The target is the prohead core protein protease of Shewanella algae.

Target sequence: MNHTTDPTLETLIVETATALGMDNPSEQMLLEFTTINTGTSSNNVIPFQQSSHNSRKADGLTRISGVFIHNDPARFEPGALADAVEAFQNQIRSKQALGTLRGSEFKASPVVDPATAAIVIEKLELNKEGHAIGVCAVCSKKLEALLRISWIPTVMVRGLGRINEKTRQTRKGFRLTALDVGWTGRGSAVTATLGSDFSIHEQATSKTSTTRLTEQQQHEPAAEPVATKQRLISPELIAEKFDNKRRVNDRMAQWISSVRNNTDFK

Starting binder sequence: MPELPEEIKKEIIELLKFKDKEELEEFLEFFFESLEEMGYEMEINYLRNGKIKIILIYSGGQIEVTQEQFKEGLEQIKEFFKKR

Computed backbone of the complex, before any changes:
Amino acid sequence: MNHTTDPTLETLIVETATALGMDNPSEQMLLEFTTINTGTSSNNVIPFQQSSHNSRKADGLTRISGVFIHNDPARFEPGALADAVEAFQNQIRSKQALGTLRGSEFKASPVVDPATAAIVIEKLELNKEGHAIGVCAVCSKKLEALLRISWIPTVMVRGLGRINEKTRQTRKGFRLTALDVGWTGRGSAVTATLGSDFSIHEQATSKTSTTRLTEQQQHEPAAEPVATKQRLISPELIAEKFDNKRRVNDRMAQWISSVRNNTDFK
Amino acid sequence: MPELPEEIKKEIIELLKFKDKEELEEFLEFFFESLEEMGYEMEINYLRNGKIKIILIYSGGQIEVTQEQFKEGLEQIKEFFKKR
Repeated sequence: MNHTTDPTLETLIVETATALGMDNPSEQMLLEFTTINTGTSSNNVIPFQQSSHNSRKADGLTRISGVFIHNDPARFEPGALADAVEAFQNQIRSKQALGTLRGSEFKASPVVDPATAAIVIEKLELNKEGHAIGVCAVCSKKLEALLRISWIPTVMVRGLGRINEKTRQTRKGFRLTALDVGWTGRGSAVTATLGSDFSIHEQATSKTSTTRLTEQQQHEPAAEPVATKQRLISPELIAEKFDNKRRVNDRMAQWISSVRNNTDFK
Repeated sequence: MPELPEEIKKEIIELLKFKDKEELEEFLEFFFESLEEMGYEMEINYLRNGKIKIILIYSGGQIEVTQEQFKEGLEQIKEFFKKR
């Protein structure tokens, strides 16, 4: 078997770091972290947004806003986040600041595949405490449906950078590559502002009334395959030791996926 | 194989009902070997105020693992340790 179907993760990192104008692209590493936990306090529960029509003239998209990245001094060298947010403005202006809705199939990469994009970052600015306050537009029907039933999103960060060997802080020169959403079961520092349903269905007809459109829910054939797909092959029922090792690897893979997506598979 | 602080080891023994420290060490070896076979390395780093940061390292990158996520992973794998 040949694994030369490039690009490899290291190649993607170097190419992305180069495109971002980073120093020493070959020394950069993919860094991932979740932004919600500077404390495990339930006081950070995000209140549900009431229906709002403030942005009906815009594109009618649902938006998520709030604190996207905490400027945690244990995580960032002084100024590292500020510099990263400033550099990220280029991606925002060019509408290249994409993010995914992370699921069990998420694979870490400095690049967001547009086919999987669920959000577009529209704004990211520092507040007085140095935290990054953001706004993103939702472009995934699945994410929008989750938000409409009050699912609480958590922002998950990808970036390229180096680590201070002594402090393990992210060094200055760090650059953001993506901001994704997922779930942690804890409160979040963001809220959703629901968009208008009419902008999606108004293409052929002028909107004549505020009549609600019929929702379509198609998630019964959802993937419950997670558990059932593990009926792998070789059912050497007599050789329990071999089956146990395979099951360990499967469960370990699920746990690693949950760490990357900050989700709970219990 | 990373070394866990003794306080955390004691907490895991109580949380996951290990018989003694020796059983925990055998389990941790099983757990970390399984991770390494899958291409991952785990690193434990000490931060200011004595807190720790757990890092999962893989080719070209790393991910922070919270202590809660780590304990959850240990719990989910413990079932298979007894059957090994």

All structures and outcomes described here are unverified predictions from a structural model, not measurements.

## Variant 1

Gln62Phe + Glu64Arg + Gln76Ile changed the binder's third strand and third helix. Gln62 had grazed target Arg168, Glu64 had grazed Val259, and Gln76 had rested on Arg251. The predicted binding outlook was neutral, so the starting design stayed. The binder shifted, but Phe62 found no steady partner, and Arg64 and Ile76 merely repeated the old contacts.

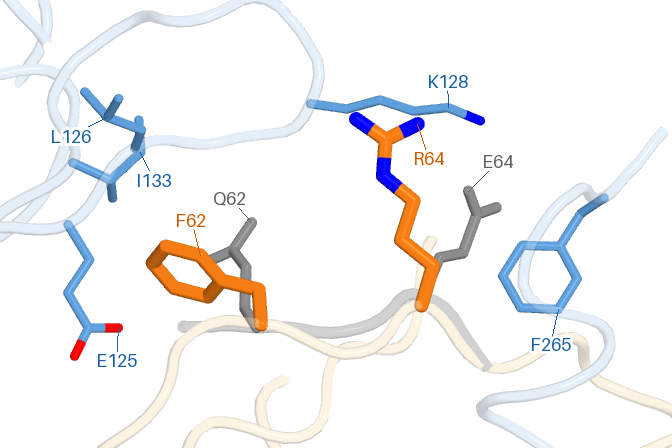
Gln62Phe and Glu64Arg with target Glu125, Lys128 and Phe265; old side chains are gray, new ones orange and target residues blue. In every panel, a dashed line is a polar contact in that particular model; the text follows the consensus of the predictions, so the two can differ.

## Variant 2

Arg48Tyr replaced a loop residue with no steady target contact. The computed verdict was inconsequential, and the substitution was dropped. Tyr48 reached target Ile13 in a shifted pose, but this nonpolar contact apparently added little.

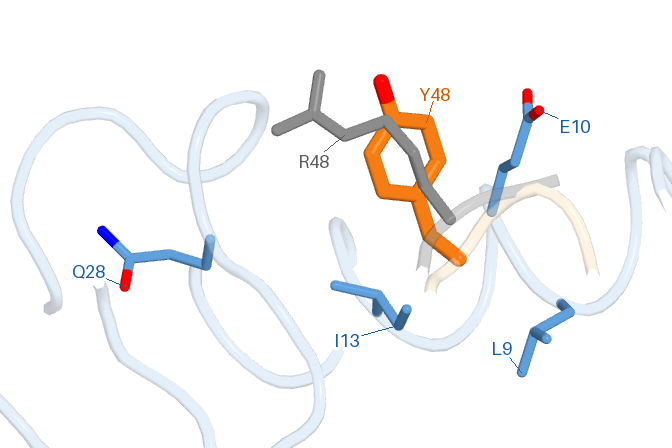
Arg48Tyr with target Leu9, Glu10 and Ile13.

## Variant 3

Leu35Trp enlarged a second-helix residue that lay against target Met252 and Ile256. Were it adopted, the target would be held more weakly, the model predicted. No reliable placement emerged, perhaps because the indole ring was too bulky for the space between the helices.

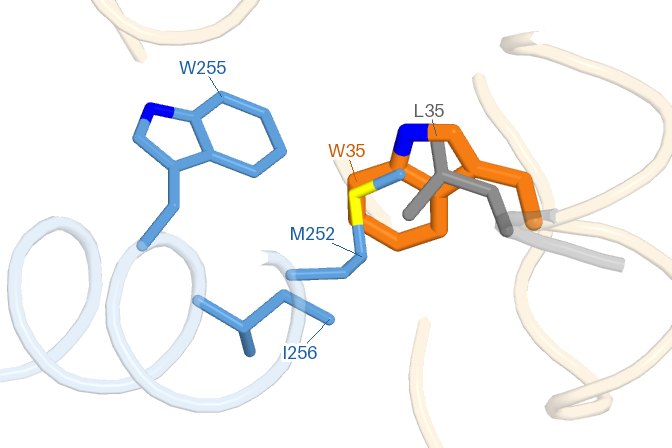
Leu35Trp with target Met252, Trp255 and Ile256.

## Variant 4

Lys53Phe altered a second-strand residue that had only brushed target Arg168. Predicted recognition of the target improved, making this the best design so far. Phe53 packed against Arg168, and the binder shifted so that its Gln62 and Glu64 formed backbone hydrogen bonds with target Glu32. Exchanging a positive charge for an aromatic ring beside arginine probably favored this strand pairing.

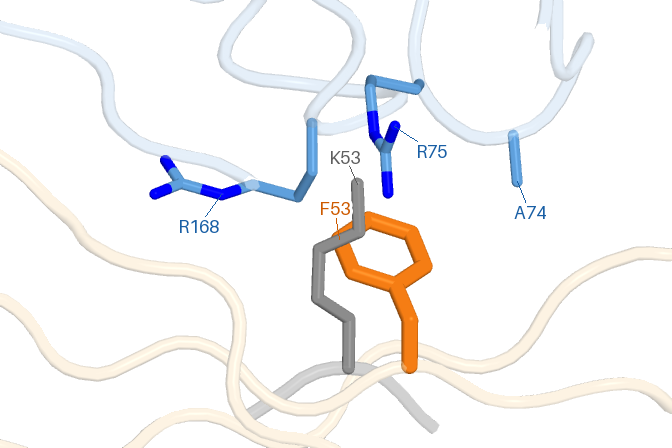
Lys53Phe with target Ala74, Arg75 and Arg168.

## Variant 5

In Gln62Asp + Ile77Ala + Lys83Glu, the outgoing Gln62 had paired with target Leu30 and Glu32 and hydrogen-bonded to Arg168. Ile77 had covered target Arg251 and Met252, while Lys83 sat near the like-charged Arg247. The binding outlook was strongly negative in the model, which could not place the variant with confidence. Shorter side chains at 62 and 77 may have cost more than any charge relief at 83 returned.

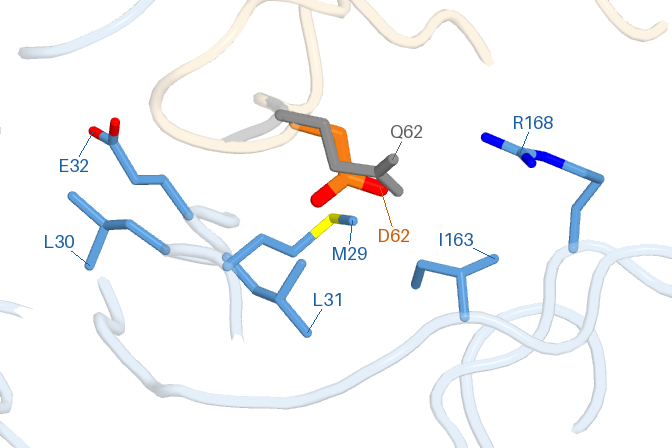
Gln62Asp with target Leu30, Glu32 and Arg168.

## Variant 6

Glu41Asn + Glu64Asn + Gln69Glu changed one noncontacting residue and two at the interface. Glu64 had paired with target Glu32 and formed a salt bridge with Arg75; Gln69 had touched Arg186, Trp255, Val259 and Asn262. The predicted effect was detrimental. In a shifted pose, Asn41 met target Arg186, while Asn64 and Glu69 turned to Arg168. These contacts probably failed to replace position 64's strand pairing and salt bridge.

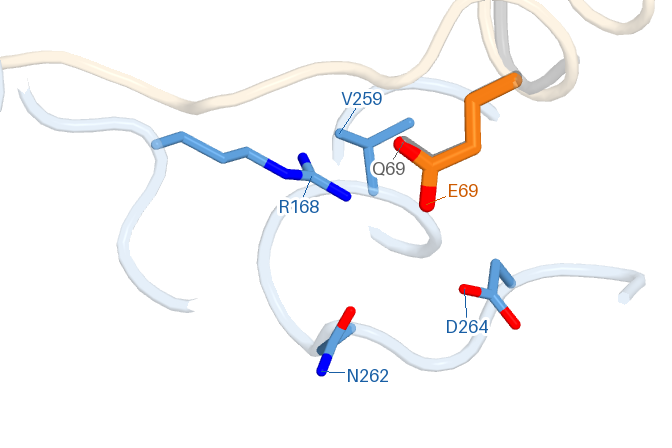
Gln69Glu with target Arg168, Val259 and Asn262.

## Variant 7

Gln62Arg put a positive charge on the strand residue that had paired with target Leu30 and Glu32 and hydrogen-bonded to Arg168. With this substitution, the target was expected to be held more weakly. The binder moved, leaving Arg62 near target Arg75, and both Arg62 and Glu64 lost their backbone pairing. Repulsion in this pose may have contributed.

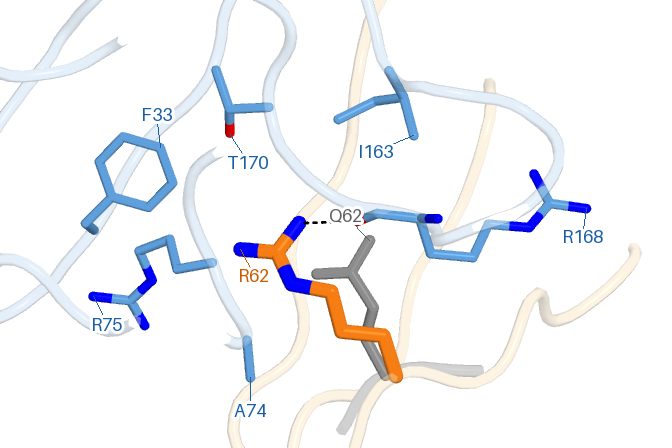
Gln62Arg with target Arg75, Arg168 and Thr170.

## Variant 8

Lys10Glu + Gly60Arg + Gln76Glu spanned three regions of the binder. Lys10 had no steady partner, loop residue Gly60 had a backbone bond to target Leu30, and Gln76 lay on Arg251. Computed recognition was far better, and this became the best design so far.

Arg60 kept the backbone bond, packed against target Leu9, Glu10 and Ile13, formed a salt bridge with that glutamate, and hydrogen-bonded to the backbone of Ser26 and Gln28. Glu76 formed a salt bridge with target Arg251 and touched Phe265 and Lys266. The binder's own Glu10 made no steady contact. Complementary charges at 60 and 76 plausibly explained the gain, though neither was tested alone.

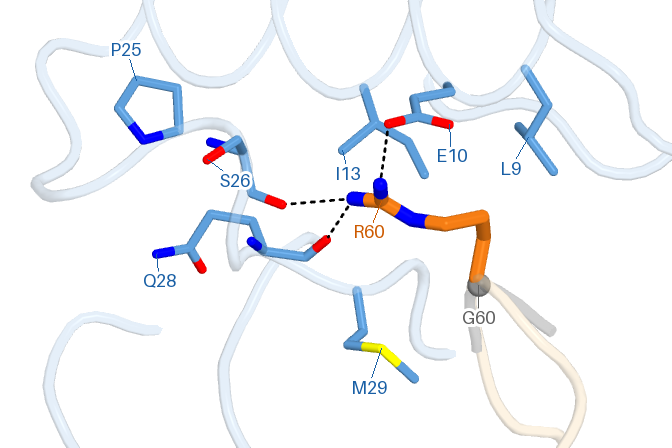
Gly60Arg with target Glu10, Ile13, Ser26 and Gln28.

## Variant 9

Ile63Tyr + Glu76Asp + Ile77Tyr replaced three contacting residues. Ile63 had rested on target Glu32 and Arg260, Glu76 on Arg251, Phe265 and Lys266, and Ile77 on Arg251 and Met252. The predicted outlook was strongly negative. Tyr63 added target Val259, Asp76 kept the salt bridge but lost Lys266, and Tyr77 traded Arg251 for Val248. Binder Phe30 and Phe80 also lost contacts, suggesting disturbed helix packing.

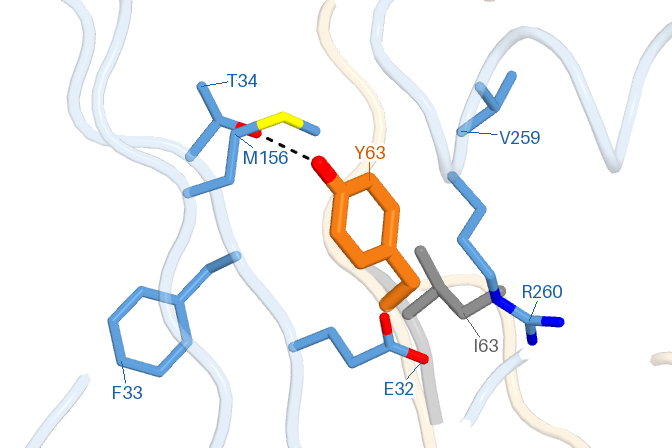
Ile63Tyr with target Glu32, Val259 and Arg260.

## Variant 10

Arg60Gly + Glu76Met + Lys83Asn removed the charges facing target Glu10, Arg251 and Arg247, respectively. The computed verdict was highly detrimental. Gly60 and Asn83 had no steady partners, while Met76 lay against target Arg251, Met252, Trp255 and Phe265. This extra packing apparently could not offset the loss of Arg60's network and Glu76's salt bridge.

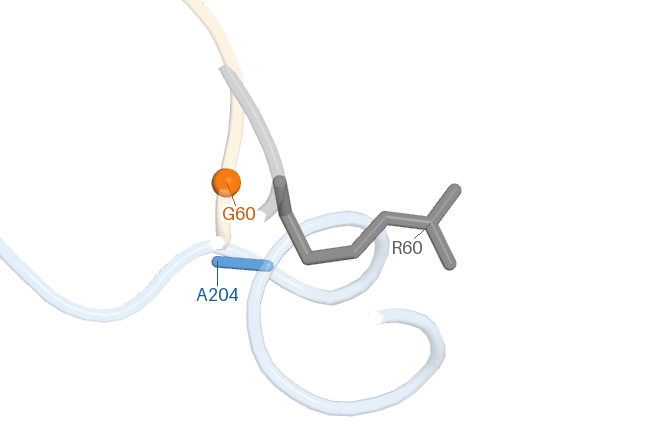
Arg60Gly with target Ala204.

## Variant 11

In Phe32Tyr + Ile55Phe + Gln62Arg, Phe32 had no steady target contact, Ile55 had skimmed target Arg168, and Gln62 had bonded to Leu30, Glu32 and Arg168. The model predicted a tighter hold on the target, and all three substitutions entered the best design so far.

Tyr32 stayed off the interface and Phe55 only grazed target Ala74. Arg62 preserved the strand pairing and hydrogen-bonded to target Thr170 and the backbone of Arg168. Since Gln62Arg alone had been unfavorable in variant 7, its effect probably depended on the surrounding substitutions.

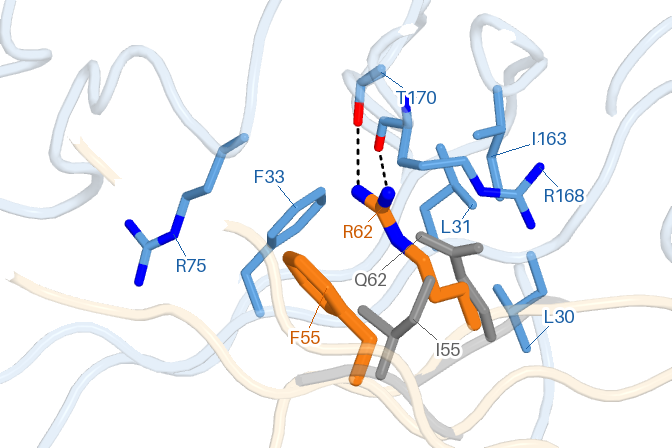
Gln62Arg and Ile55Phe with target Leu30, Arg168 and Thr170.

## Variant 12

Ile57Phe + Tyr58Met + Glu76Leu altered the second strand and third helix. Ile57 had lightly touched target Arg168, Tyr58 had skirted Leu30, Arg260 and nearby residues, and Glu76 had formed the salt bridge with Arg251. Predicted recognition was far poorer than in the best design so far. No dependable pose was found; losing the salt bridge was one possible cause.

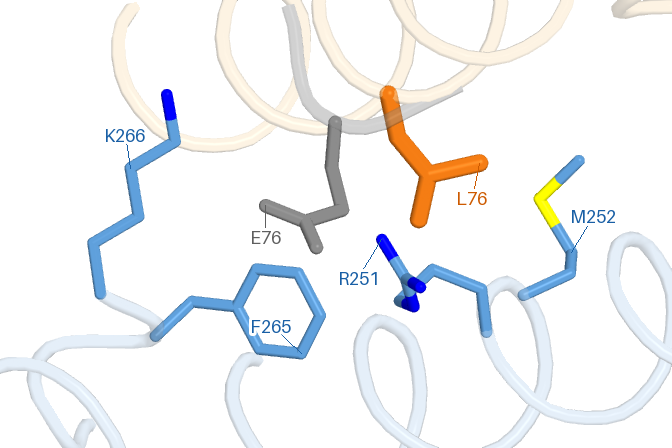
Glu76Leu with target Arg251, Phe265 and Lys266.

## Variant 13

Phe53Tyr + Gly61Trp + Ile77Tyr introduced larger side chains. Phe53 by now lay on target Asp72, Ala74 and Arg75, Gly61 brushed Met29 and Leu30, and Ile77 covered Arg251 and Met252. The modelled binding outlook was negative. Tyr53 hydrogen-bonded to target Asp72 but left Arg75, Trp61 packed on Leu30, Glu32, Ala108 and Arg260, and Tyr77 again abandoned Arg251. Binder Arg62 lost its bond to target Thr170, so the added bulk may have displaced useful contacts.

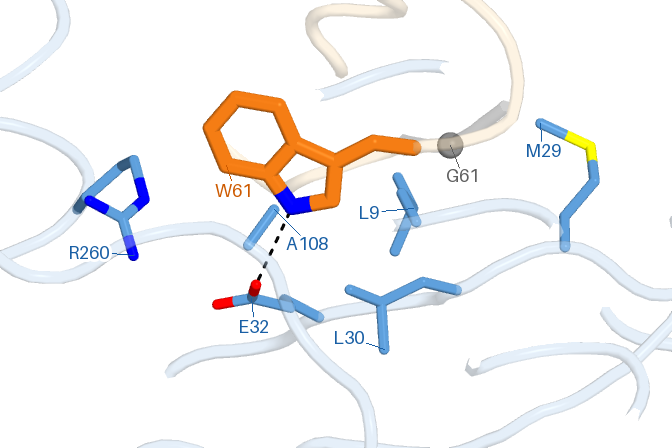
Gly61Trp with target Leu30, Glu32, Ala108 and Arg260.

## Variant 14

Leu35Ser + Arg62Thr + Gln69Met touched both the helical and strand interfaces. Leu35 had packed against target Met252, Arg62 had bonded to Leu30, Glu32, Arg168 and Thr170, and Gln69 to Trp255 and Asn262. The predicted effect was severely detrimental, and the binder's placement became uncertain. Nonpolar packing and side-chain hydrogen bonds were probably lost together.

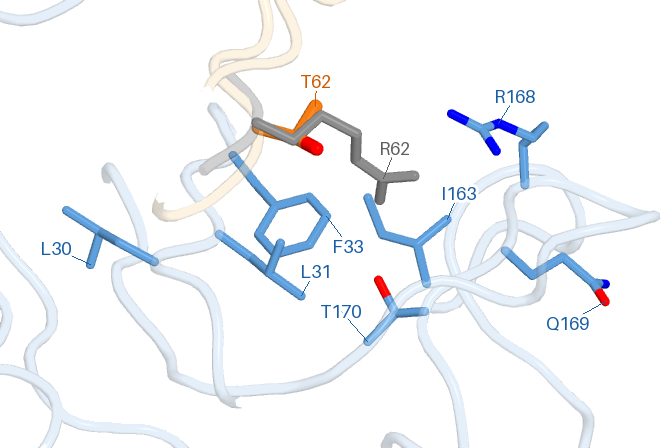
Arg62Thr with target Ile163, Arg168 and Thr170.

## Variant 15

Asn45Tyr replaced a first-strand residue that had hydrogen-bonded to the backbone of target Ala74. Were it adopted, the hold on the target was expected to be much weaker. Tyr45 lay against target Glu32 and Thr34 in a shifted pose, and binder Phe53 lost contact with target Arg75. The small amide probably fitted where the ring could not.

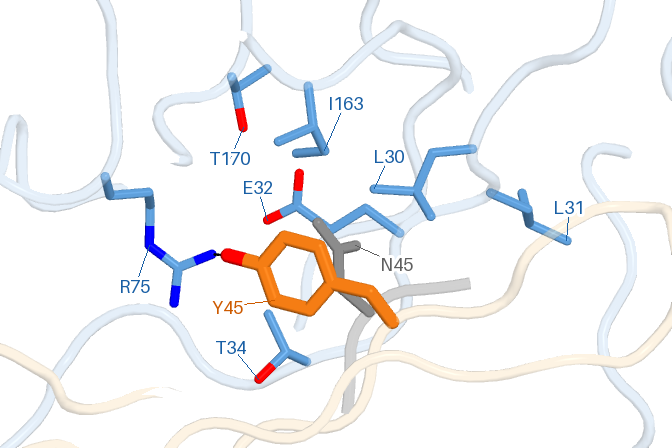
Asn45Tyr with target Glu32, Thr34 and Arg75.

## Variant 16

Glu64Tyr replaced the residue that had formed a salt bridge with target Arg75 and bonded to the backbone of Glu32 and Thr34. Computed recognition was far poorer. Tyr64 kept the Glu32 pairing, packed on target Phe33 and Arg75, and hydrogen-bonded to Thr170, but the salt bridge and Thr34 bond disappeared. Once the strands were paired, this site apparently preferred a carboxylate.

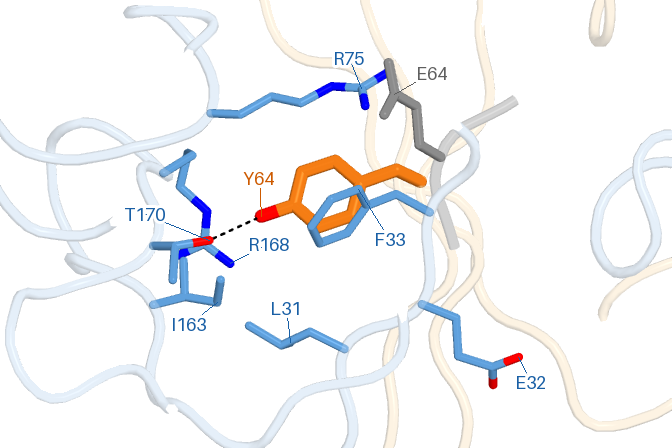
Glu64Tyr with target Glu32, Phe33, Arg75 and Thr170.

## The final design

Variant 11 was the best overall, with far better predicted binding than the start and a confidently modelled interface. It carried Lys10Glu + Phe32Tyr + Lys53Phe + Ile55Phe + Gly60Arg + Gln62Arg + Gln76Glu.

Final binder sequence: MPELPEEIKEEIIELLKFKDKEELEEFLEFFYESLEEMGYEMEINYLRNGKIFIFLIYSRGRIEVTQEQFKEGLEEIKEFFKKR

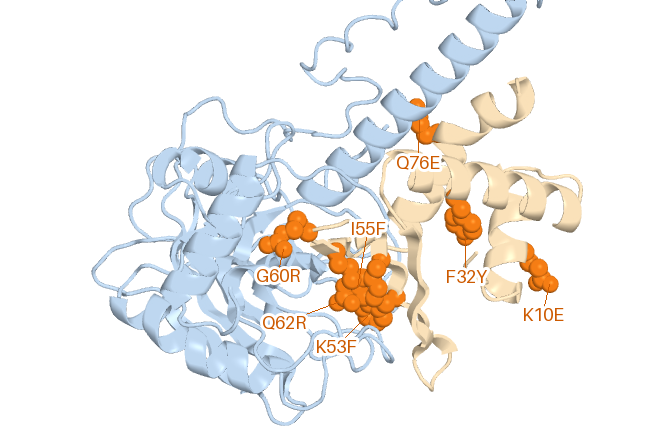
The final complex, with the target pale blue, the binder pale orange and side chains that differ from the start as orange spheres.

The predictions favored backbone pairing of binder positions 60, 62 and 64 with target Leu30 and Glu32, supported by matched charges: Arg60 facing target Glu10, Glu64 facing Arg75, and Glu76 facing Arg251. They also favored an aromatic Phe53 beside target Ala74 and Arg75, a small polar Asn45, and a long hydrogen-bonding side chain at 62, where arginine suited only the later design. Nonpolar binder residues Phe31, Leu35, Met38, Ile77 and Phe80 covered the target helix around Val248, Met252 and Trp255.

The changes to avoid, judging from these predictions, were bulky rings at binder positions 35, 45 and 64 and, less certainly because they were tested only in combination, tyrosine at 77 and removal of the charges at 60 and 76.